The target is an antibiotic biosynthesis monooxygenase from Actinomycetota.

Target sequence: MFGTFHALWTFDVTDSESWNIAARKSLSVLQARPGFISANIFHSADSPERYLVQTDWQDVGSYRRALGSTEAKIEVWPFLADMHDEPTAFEKLFTMNLDSATEYETSVNDGV

Starting nanobody, numbered sequentially along the chain: EVQLVESGGGLVQAGGSLRLSCVASGITIEDSMMAWYRQPPGNERDWVATIFEEDTLYADSVKGRFTVSRDNAKNTLYLQMNSLEPEDTATYYCWDFFYQIWGQGTLVTVSS

Folding the sequences together gives this model.
């Protein structure tokens, strides 16, 4: 059973009002795309300018197709241009809930 | 092994032009979101340009002077840099957004 795909983007934000407007617009565009599951915006408890955006997708293909949409090129690409240059692309390997635990297969090629 | 290798950097006079190349192996750049970044001496990396499918986006500082393109048959990303200024001096890196990999960089020095 293959797990879901997750893109995690981190930012250091100096103008939080304008950043939040852009972030929410970006997520609205992605929300409309096939395979979108959910998204969250987190503010670091320890670093006042640090934000994390999590987006969750059925698979890597749905994520890539969403980024390729006309609306994403206009609204999401400029928002992502200033993200930190750290790994963003993750496949879910394991989930533990209150009543269950699940292991997943990987669908992403190793970077050999 | 997945690799990105930049070349084409060098010393150029202000007002001159250079074309940078980024040859990819182990991935197909046609299907990926690719970007150029640059790191001026003693500074952090700055985003320069992004290409995905047929669409491009540029940082304001290079708009109208730089052009990103690719040759899918050669699996190569290009950055054409015209009207170079001393402020364009930096190590230039190509980056693959989906695979989260960087090249090793190519140095561009623009003299007045």
């Amino acid at each position: 059973m293959f797990g879901t795909f997750h893109a995690l983007w981190t930012f250091d934000v100096t103008d939080s009002e304008s950043w939040n407007i852009a972030a929410r617009k970006s997520l609205s565009v992605l929300q409309a795309r096939p395979g979108f599951i959910s998204a969250n915006i987190f503010h670091s408890a320890d670093s006042p300018e640090r934000y994390l955006v999590q987006t969750d997708w059925q698979d890597v293909g749905s994520y890539r197709r969403a980024l390729g949409s006309t609306e994403a090129k206009i609204e999401v690409w400029p928002f992502l241009a200033d993200m930190h240059d750290e790994p963003t692309a993750f496949e879910k390997l394991f989930t533990m809930n209150l009543d269950s635990a699940t292991e997943y297969e990987t669908s992403v090629n190793d970077g050999v | 092994e997945v690799q990105l290798v930049e070349s084409g950097g060098g010393l150029v006079q202000a007002g001159g032009s250079l074309r940078l190349s980024c040859v990819a192996s182990g991935i197909t750049i046609e299907d990926s979101m690719m970007a150029w970044y640059r790191q001026p001496p003693g500074n952090e990396r700055d985003w320069v340009a992004t290409i995905f499918e047929e669409d491009t986006l540029y940082a304001d500082s290079v708009k109208g002077r730089f052009t990103v393109s690719r040759d899918n048959a050669k699996n190569t990303l290009y950055l054409q840099m015209n009207s170079l200024e001393p402020e364009d001096t930096a190590t230039y890196y190509c980056w693959d957004f989906f695979y989260q990999i960087w090249g090793q960089g190519t140095l561009v020095t623009v003299s007045s």

All structures and binding outcomes here are computed predictions, with no experimental measurements behind them.

## Step 1: S32->E

The first mutation is S32->E, in the nanobody's CDR1, and computed binding goes up. The starting design cannot be placed on the target with any confidence, whereas this variant settles into a pose where E32 forms a salt bridge with the target's R64. Glutamate is longer than serine and carries a negative charge, so it plausibly gives the loop an anchor on that helical arginine. This variant becomes the parent sequence, the design against which new mutations are compared.

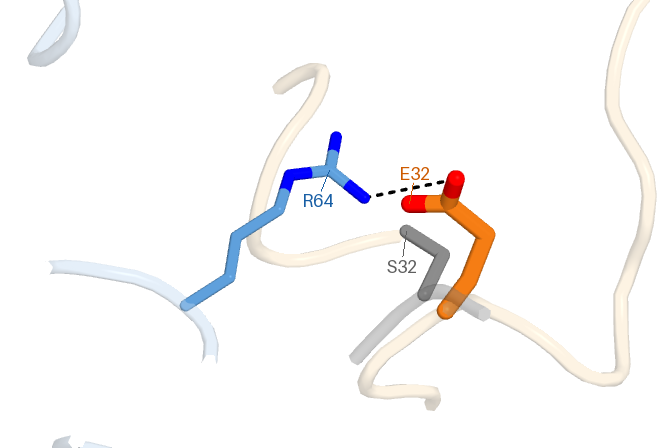
S32->E beside the target's R64, with the old side chain in gray, the new one in orange and target residues in blue. These views use one predicted model apiece and draw its polar contacts as dashes; the description keeps to bonds found in a majority of the models.

## Step 2: F98->E

F98->E, in CDR3, is predicted to destabilize the complex severely. In the parent sequence, the phenylalanine ring rests against the target's Y63, R64 and L67. With glutamate there, the model no longer finds a reliable pose.

An acid near R64 might look attractive after the first step, but much of an arginine side chain is a hydrocarbon stalk. Together with the tyrosine and leucine, it offers a largely nonpolar surface, which probably suits a ring much better than a carboxylate. F98 stays.

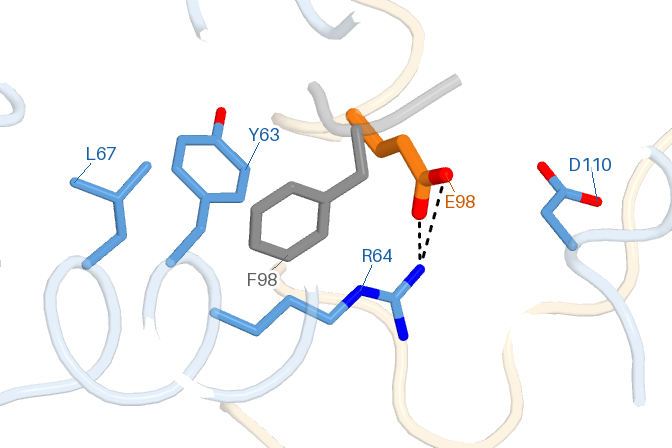
F98->E, shown with the target's Y63, R64, L67 and D110.

## Step 3: D55->G

With D55->G in CDR2, computed binding drops sharply. The parent's aspartate lies against the target's K73 and forms a salt bridge with it, while the glycine variant has no dependable placement. Glycine removes both the charge and the side chain surface, and it also loosens the backbone. Any of these could contribute to the loss, and D55 is retained.

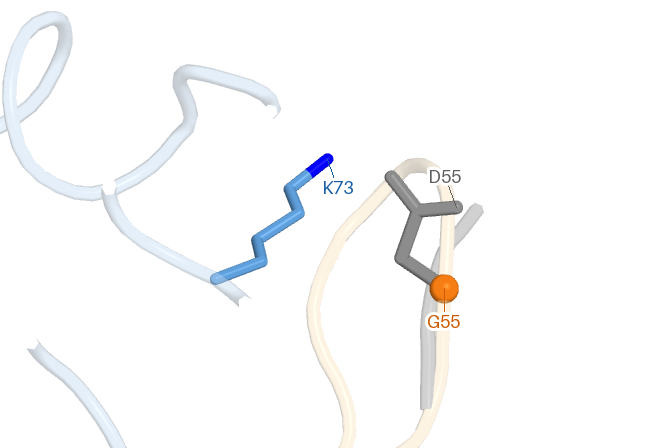
D55->G near the target's K73, with the variant laid onto the parent's pose.

## Step 4: D31->W

Mutating CDR1 with D31->W leaves computed binding essentially unchanged. Aspartate only grazes the target's R64, and the much larger tryptophan does no more. This side chain seems to sit at the rim of the interface, where extra bulk finds little to engage. The parent sequence keeps D31.

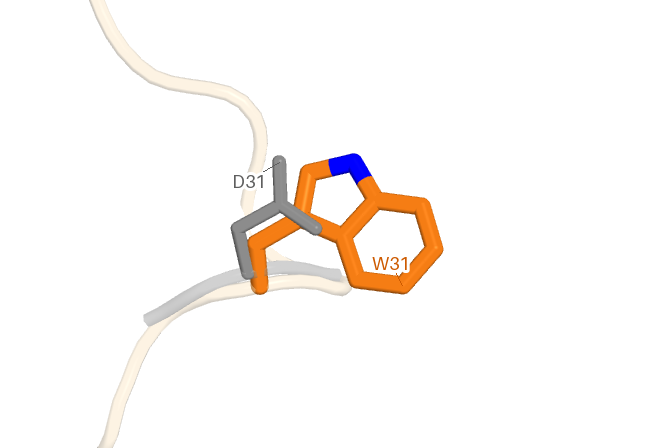
D31->W, with no target residue close enough to be drawn.

## Step 5: F98->V

F98->V brings a large fall in computed binding. The ring's contacts with the target's Y63, R64 and L67 give way to an uncertain pose. Valine keeps the position nonpolar, so hydrophobicity alone appears insufficient. Its short, branched side chain probably cannot span the surface that phenylalanine covers, and the mutation is dropped.

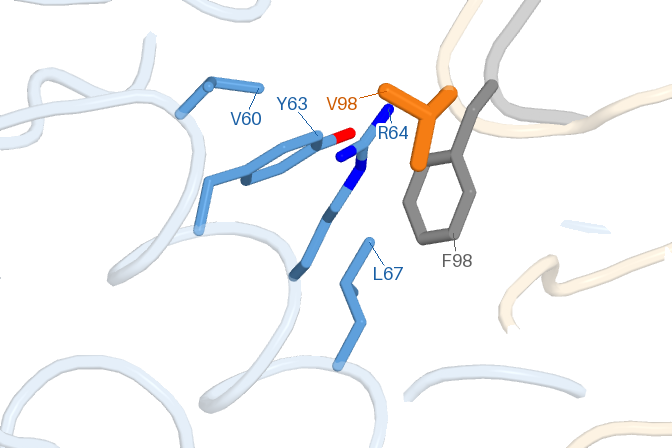
F98->V among the target's V60, Y63, R64 and L67.

## Step 6: F98->Q

The complex is predicted to be much less stable with F98->Q. Glutamine reaches farther than valine and lacks glutamate's charge, yet it too leaves the nanobody without a convincing pose. The likely common thread is the loss of a broad, flat, nonpolar face against the target's Y63, R64 and L67. Phenylalanine remains in place.

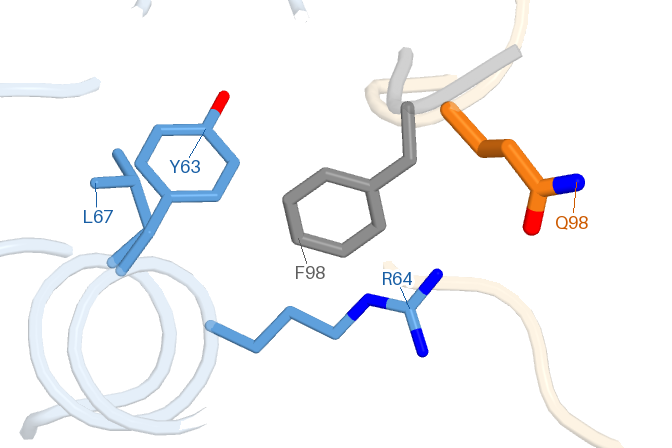
F98->Q next to the target's Y63, R64 and L67.

## Step 7: L57->E

Computed binding goes down steeply with L57->E, in CDR2. The parent's leucine nestles against the target's W77 and P78, and the variant cannot be docked reliably. Tryptophan and proline present ring surfaces that suit a greasy neighbor. A glutamate there would probably have to shed water without gaining a good charged partner, so the parent sequence keeps L57.

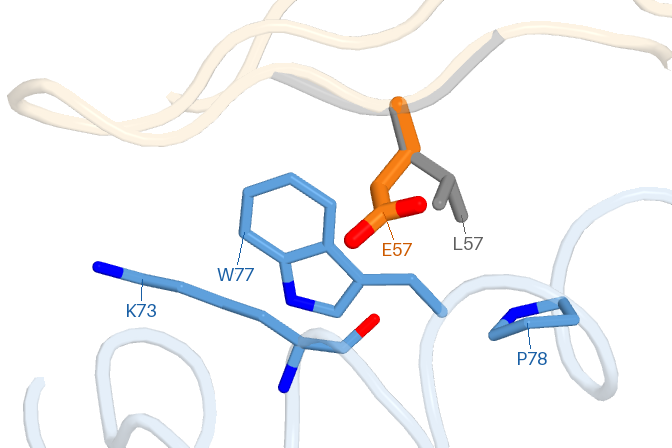
L57->E with the target's K73, W77 and P78, the variant overlaid on the parent's pose.

## Step 8: D31->E/F98->L/Y99->Q

Together, D31->E/F98->L/Y99->Q are predicted to destabilize the complex greatly. In the parent, D31 and Y99 only brush the target's R64, while F98 sits against Y63, R64 and L67. No trustworthy pose survives the change. Losing the ring at 98 is a natural suspect given the earlier steps, but this variant cannot separate it from the other mutations. None is carried forward.

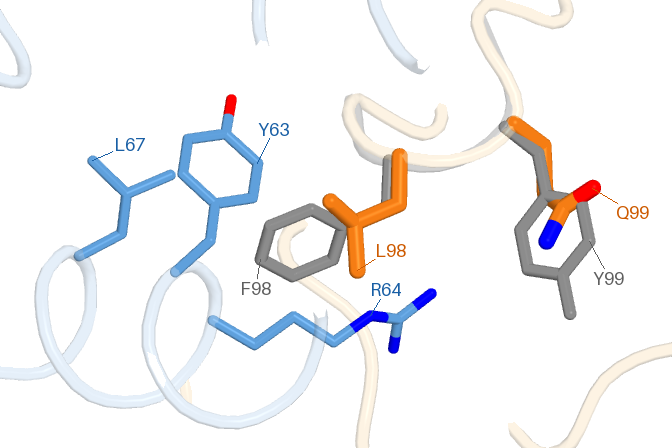
F98->L/Y99->Q near the target's Y63, R64 and L67, superimposed on the parent's pose.

## Step 9: M33->D

M33->D, in CDR1, sends computed binding far down. Methionine lies against the target's W77 in the parent, and with aspartate the placement becomes uncertain. A long, flexible thioether can mold itself to an indole ring, something a short, charged side chain is poorly equipped to do. As at position 57, an acid seems a bad match for the surface around W77, and M33 stays.

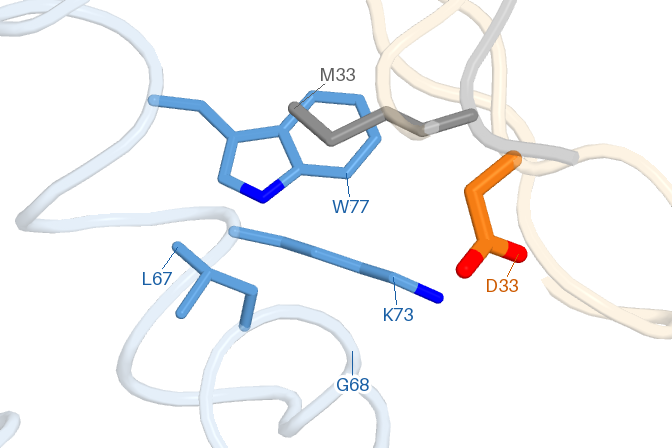
M33->D, shown with the target's L67, G68, K73 and W77.

## Step 10: M33->I/F52->W/L57->I

The combination M33->I/F52->W/L57->I is predicted to destabilize the complex substantially. All of the original residues touch the target's W77, with F52 of CDR2 also meeting L67 and G68, and L57 meeting P78. The variant has no well-defined pose.

Each replacement is still hydrophobic, which suggests that shape matters here too. Isoleucine branches close to the backbone, and tryptophan needs more room than phenylalanine. The step does not show which change is responsible, and the parent sequence is unchanged.

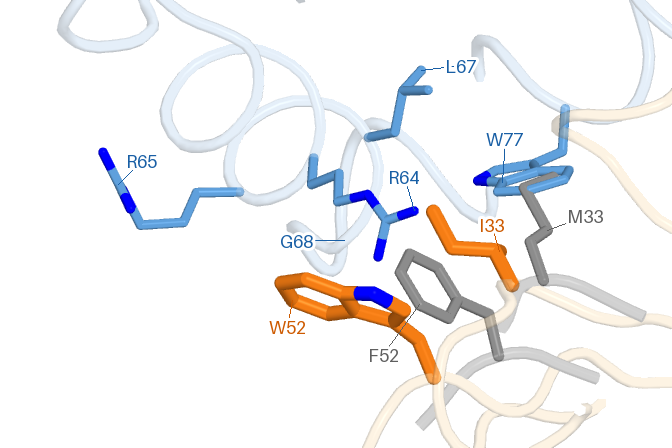
F52->W/M33->I alongside the target's R64, R65, L67, G68 and W77.

## Step 11: F52->Y/E54->D/Q100->N

With F52->Y/E54->D/Q100->N, computed binding goes up. Y52 preserves the ring's contacts with the target's L67, G68 and W77 and adds a hydrogen bond to the backbone of R64. Position 54, also in CDR2, makes no lasting contact as either acid.

In CDR3, Q100 had rested against the target's T88. The shorter N100 instead lies along D85, E86 and P87 and hydrogen bonds to the backbone of D85 and E86, while the nanobody's framework residue W102 loses a hydrogen bond to D85. The new backbone bonds offer a reasonable explanation for the gain, though no single mutation can be credited. All three enter the parent sequence.

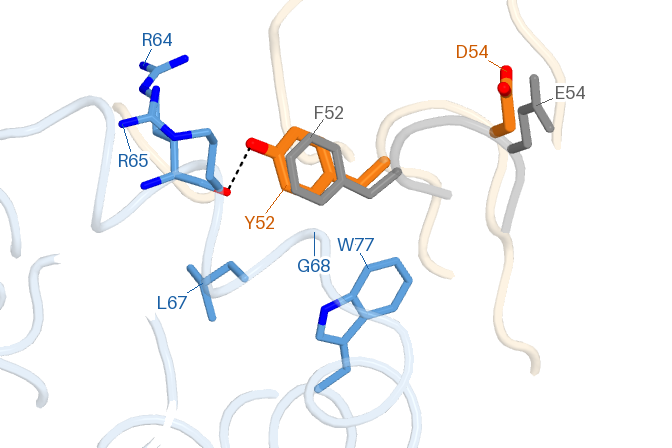
F52->Y/E54->D, shown with the target's R64, R65, L67, G68 and W77.

## Step 12: E53->G

E53->G, in CDR2, is predicted to stabilize the complex. The glutamate only skims the target's G68, and glycine makes no persistent contact, so the position's own contacts do not explain the gain.

The differences appear elsewhere. The nanobody's D55 picks up contact with the target's W77 and regains its salt bridge to K73, which had evidently lapsed in the previous design, while N100 loses some contact with E86. Glycine may let CDR2 settle more comfortably, or it may help to remove one acid from a run of them. G53 joins the parent sequence.

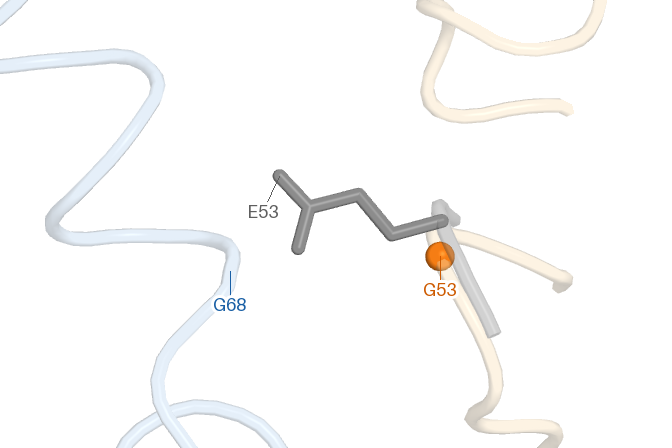
E53->G near the target's G68.

## Step 13: F98->E

Applied to the updated parent sequence, F98->E again lowers computed binding drastically. The ring still rests on the target's Y63, R64 and L67, and replacing it still leaves the pose unresolved. The changes accumulated elsewhere apparently cannot make up for this nonpolar contact, so F98 is kept.

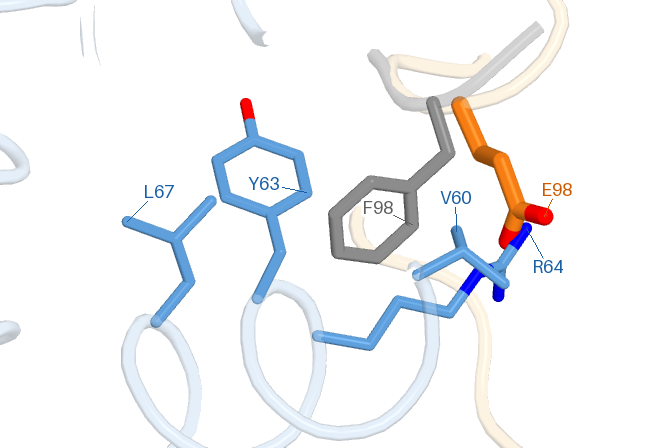
F98->E with the target's V60, Y63, R64 and L67, the variant laid onto the parent's pose.

## Step 14: Y52->F/F98->Y/N100->E

Computed binding falls a long way with Y52->F/F98->Y/N100->E, and the model cannot settle on a pose. Position 52 gives up the hydroxyl that can bond to the backbone of the target's R64, while position 98 gains one beside Y63, R64 and L67. N100, which bonds to the backbone of the target's E86 and touches P87, becomes an acid next to an already acidic loop.

Phenylalanine at 52 supported a pose in earlier designs, so that reversal seems unlikely to be the whole story. The individual effects remain unknown, and the set is discarded.

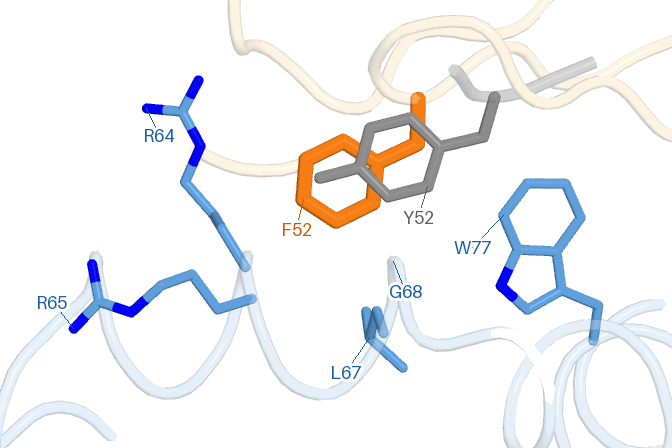
Y52->F beside the target's R64, R65, L67, G68 and W77.

## Step 15: E32->K/D55->Q/T56->E

E32->K/D55->Q/T56->E is predicted to destabilize the complex heavily. In the parent, E32 pairs with the target's R64, D55 pairs with K73 and leans on W77, and the backbone of T56 hydrogen bonds to K73. The variant has no reliable placement.

Lysine at 32 would set one positive charge against another, and glutamine at 55 cannot form a salt bridge. Lost charge pairing is therefore a likely cause, although the part played by T56->E is unclear. The parent sequence stands.

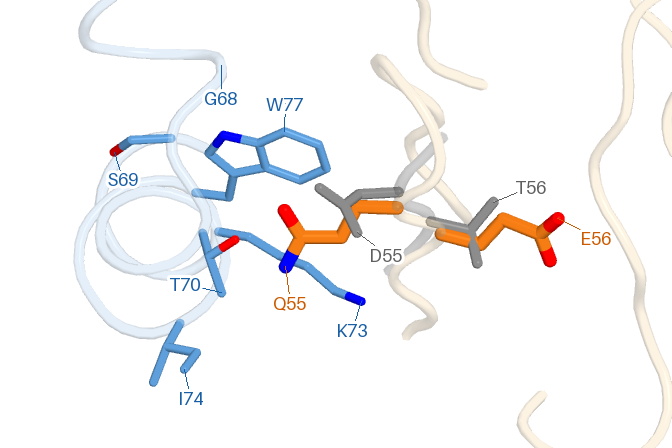
D55->Q/T56->E with the target's G68, S69, T70, K73, I74 and W77, overlaid on the parent's pose.

## Step 16: Y52->R

Y52->R produces a major drop in computed binding. Tyrosine fits against the target's L67, G68 and W77 while bonding to the backbone of R64, and the arginine variant lacks a convincing pose. Arginine can donate hydrogen bonds, but it is probably a poor substitute for the ring, and it brings positive charge close to the target's R64 and R65. Y52 is retained.

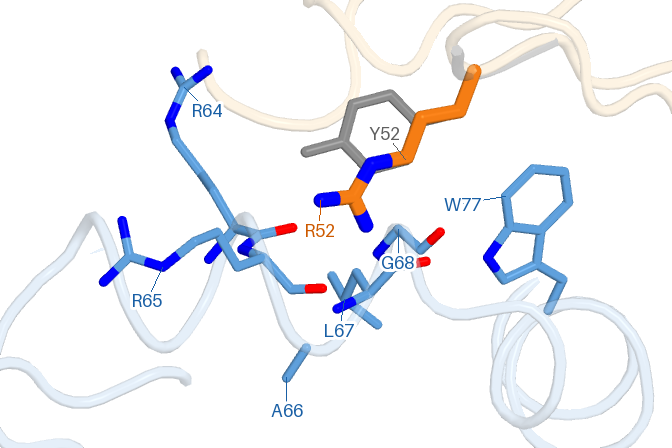
Y52->R with the target's R64, R65, A66, L67, G68 and W77, superimposed on the parent's pose.

## Step 17: Y52->I

The mutation Y52->I is predicted to make the complex far less stable, again with no dependable pose. Isoleucine is nonpolar but offers neither a flat face for the target's L67, G68 and W77 nor a hydroxyl for the backbone of R64. Since both phenylalanine and tyrosine have supported a pose, a six-membered aromatic ring seems to be the best fit here. The mutation is not kept.

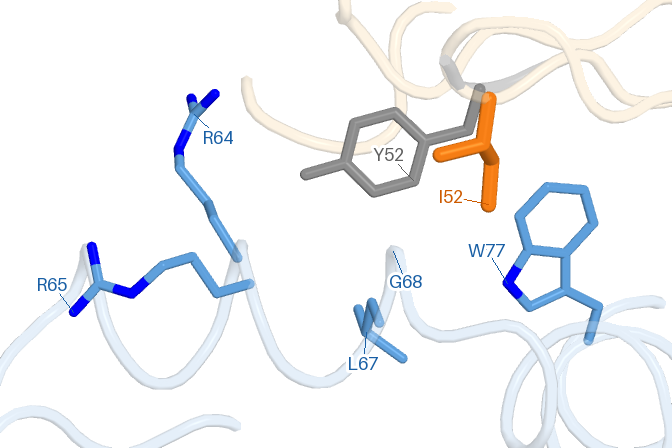
Y52->I with the target's R64, R65, L67, G68 and W77, the variant laid onto the parent's pose.

## What this target wants from a binder

The best design comes from step 12 and carries S32->E/F52->Y/E53->G/E54->D/Q100->N. Its computed binding is far above that of the starting nanobody, although the predicted interface is only moderately confident.

Final sequence: EVQLVESGGGLVQAGGSLRLSCVASGITIEDEMMAWYRQPPGNERDWVATIYGDDTLYADSVKGRFTVSRDNAKNTLYLQMNSLEPEDTATYYCWDFFYNIWGQGTLVTVSS

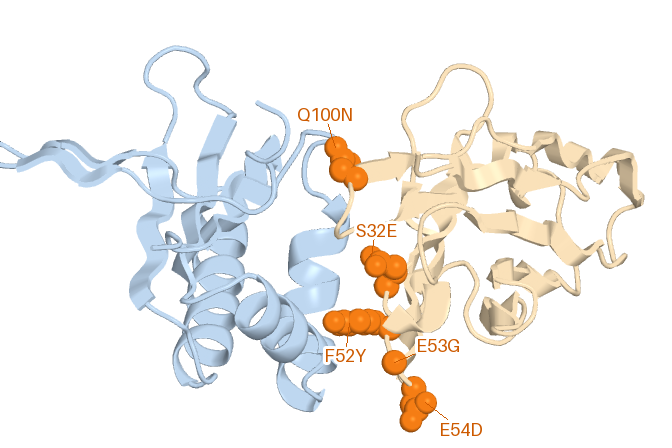
The whole final complex, with the target in pale blue, the nanobody in pale orange and side chains that differ from the start as orange spheres.

The predictions favor a closely fitted nonpolar center. The nanobody's F98 covers the target's Y63, R64 and L67, while M33, Y52 and L57 gather around the target's W77. Phenylalanine is favored at 98, tyrosine or phenylalanine at 52, and the original methionine and leucine at 33 and 57.

Around that center, the predictions favor acids facing the target's basic residues: E32 for R64 and D55 for K73. The best design also bonds to the target's backbone through Y52 and N100, and has a glycine at 53, where the side chain made little contact. The side chain at 31 appears to matter less.

Other modelled contacts were never probed by mutation. The nanobody's F97 meets the target's L67, L80 and M83, W95 meets M83, and T50 touches W77. From the framework, Y37 and W47 engage the target's A81, and R45 and W102 engage D85.

The predictions argue against acids in place of the nonpolar residues at 33, 57 and 98, against removing the ring at 52 or 98, and against giving up the salt bridges. Even swaps between hydrophobic residues deserve caution, because this surface appears to select for shape as well as chemistry.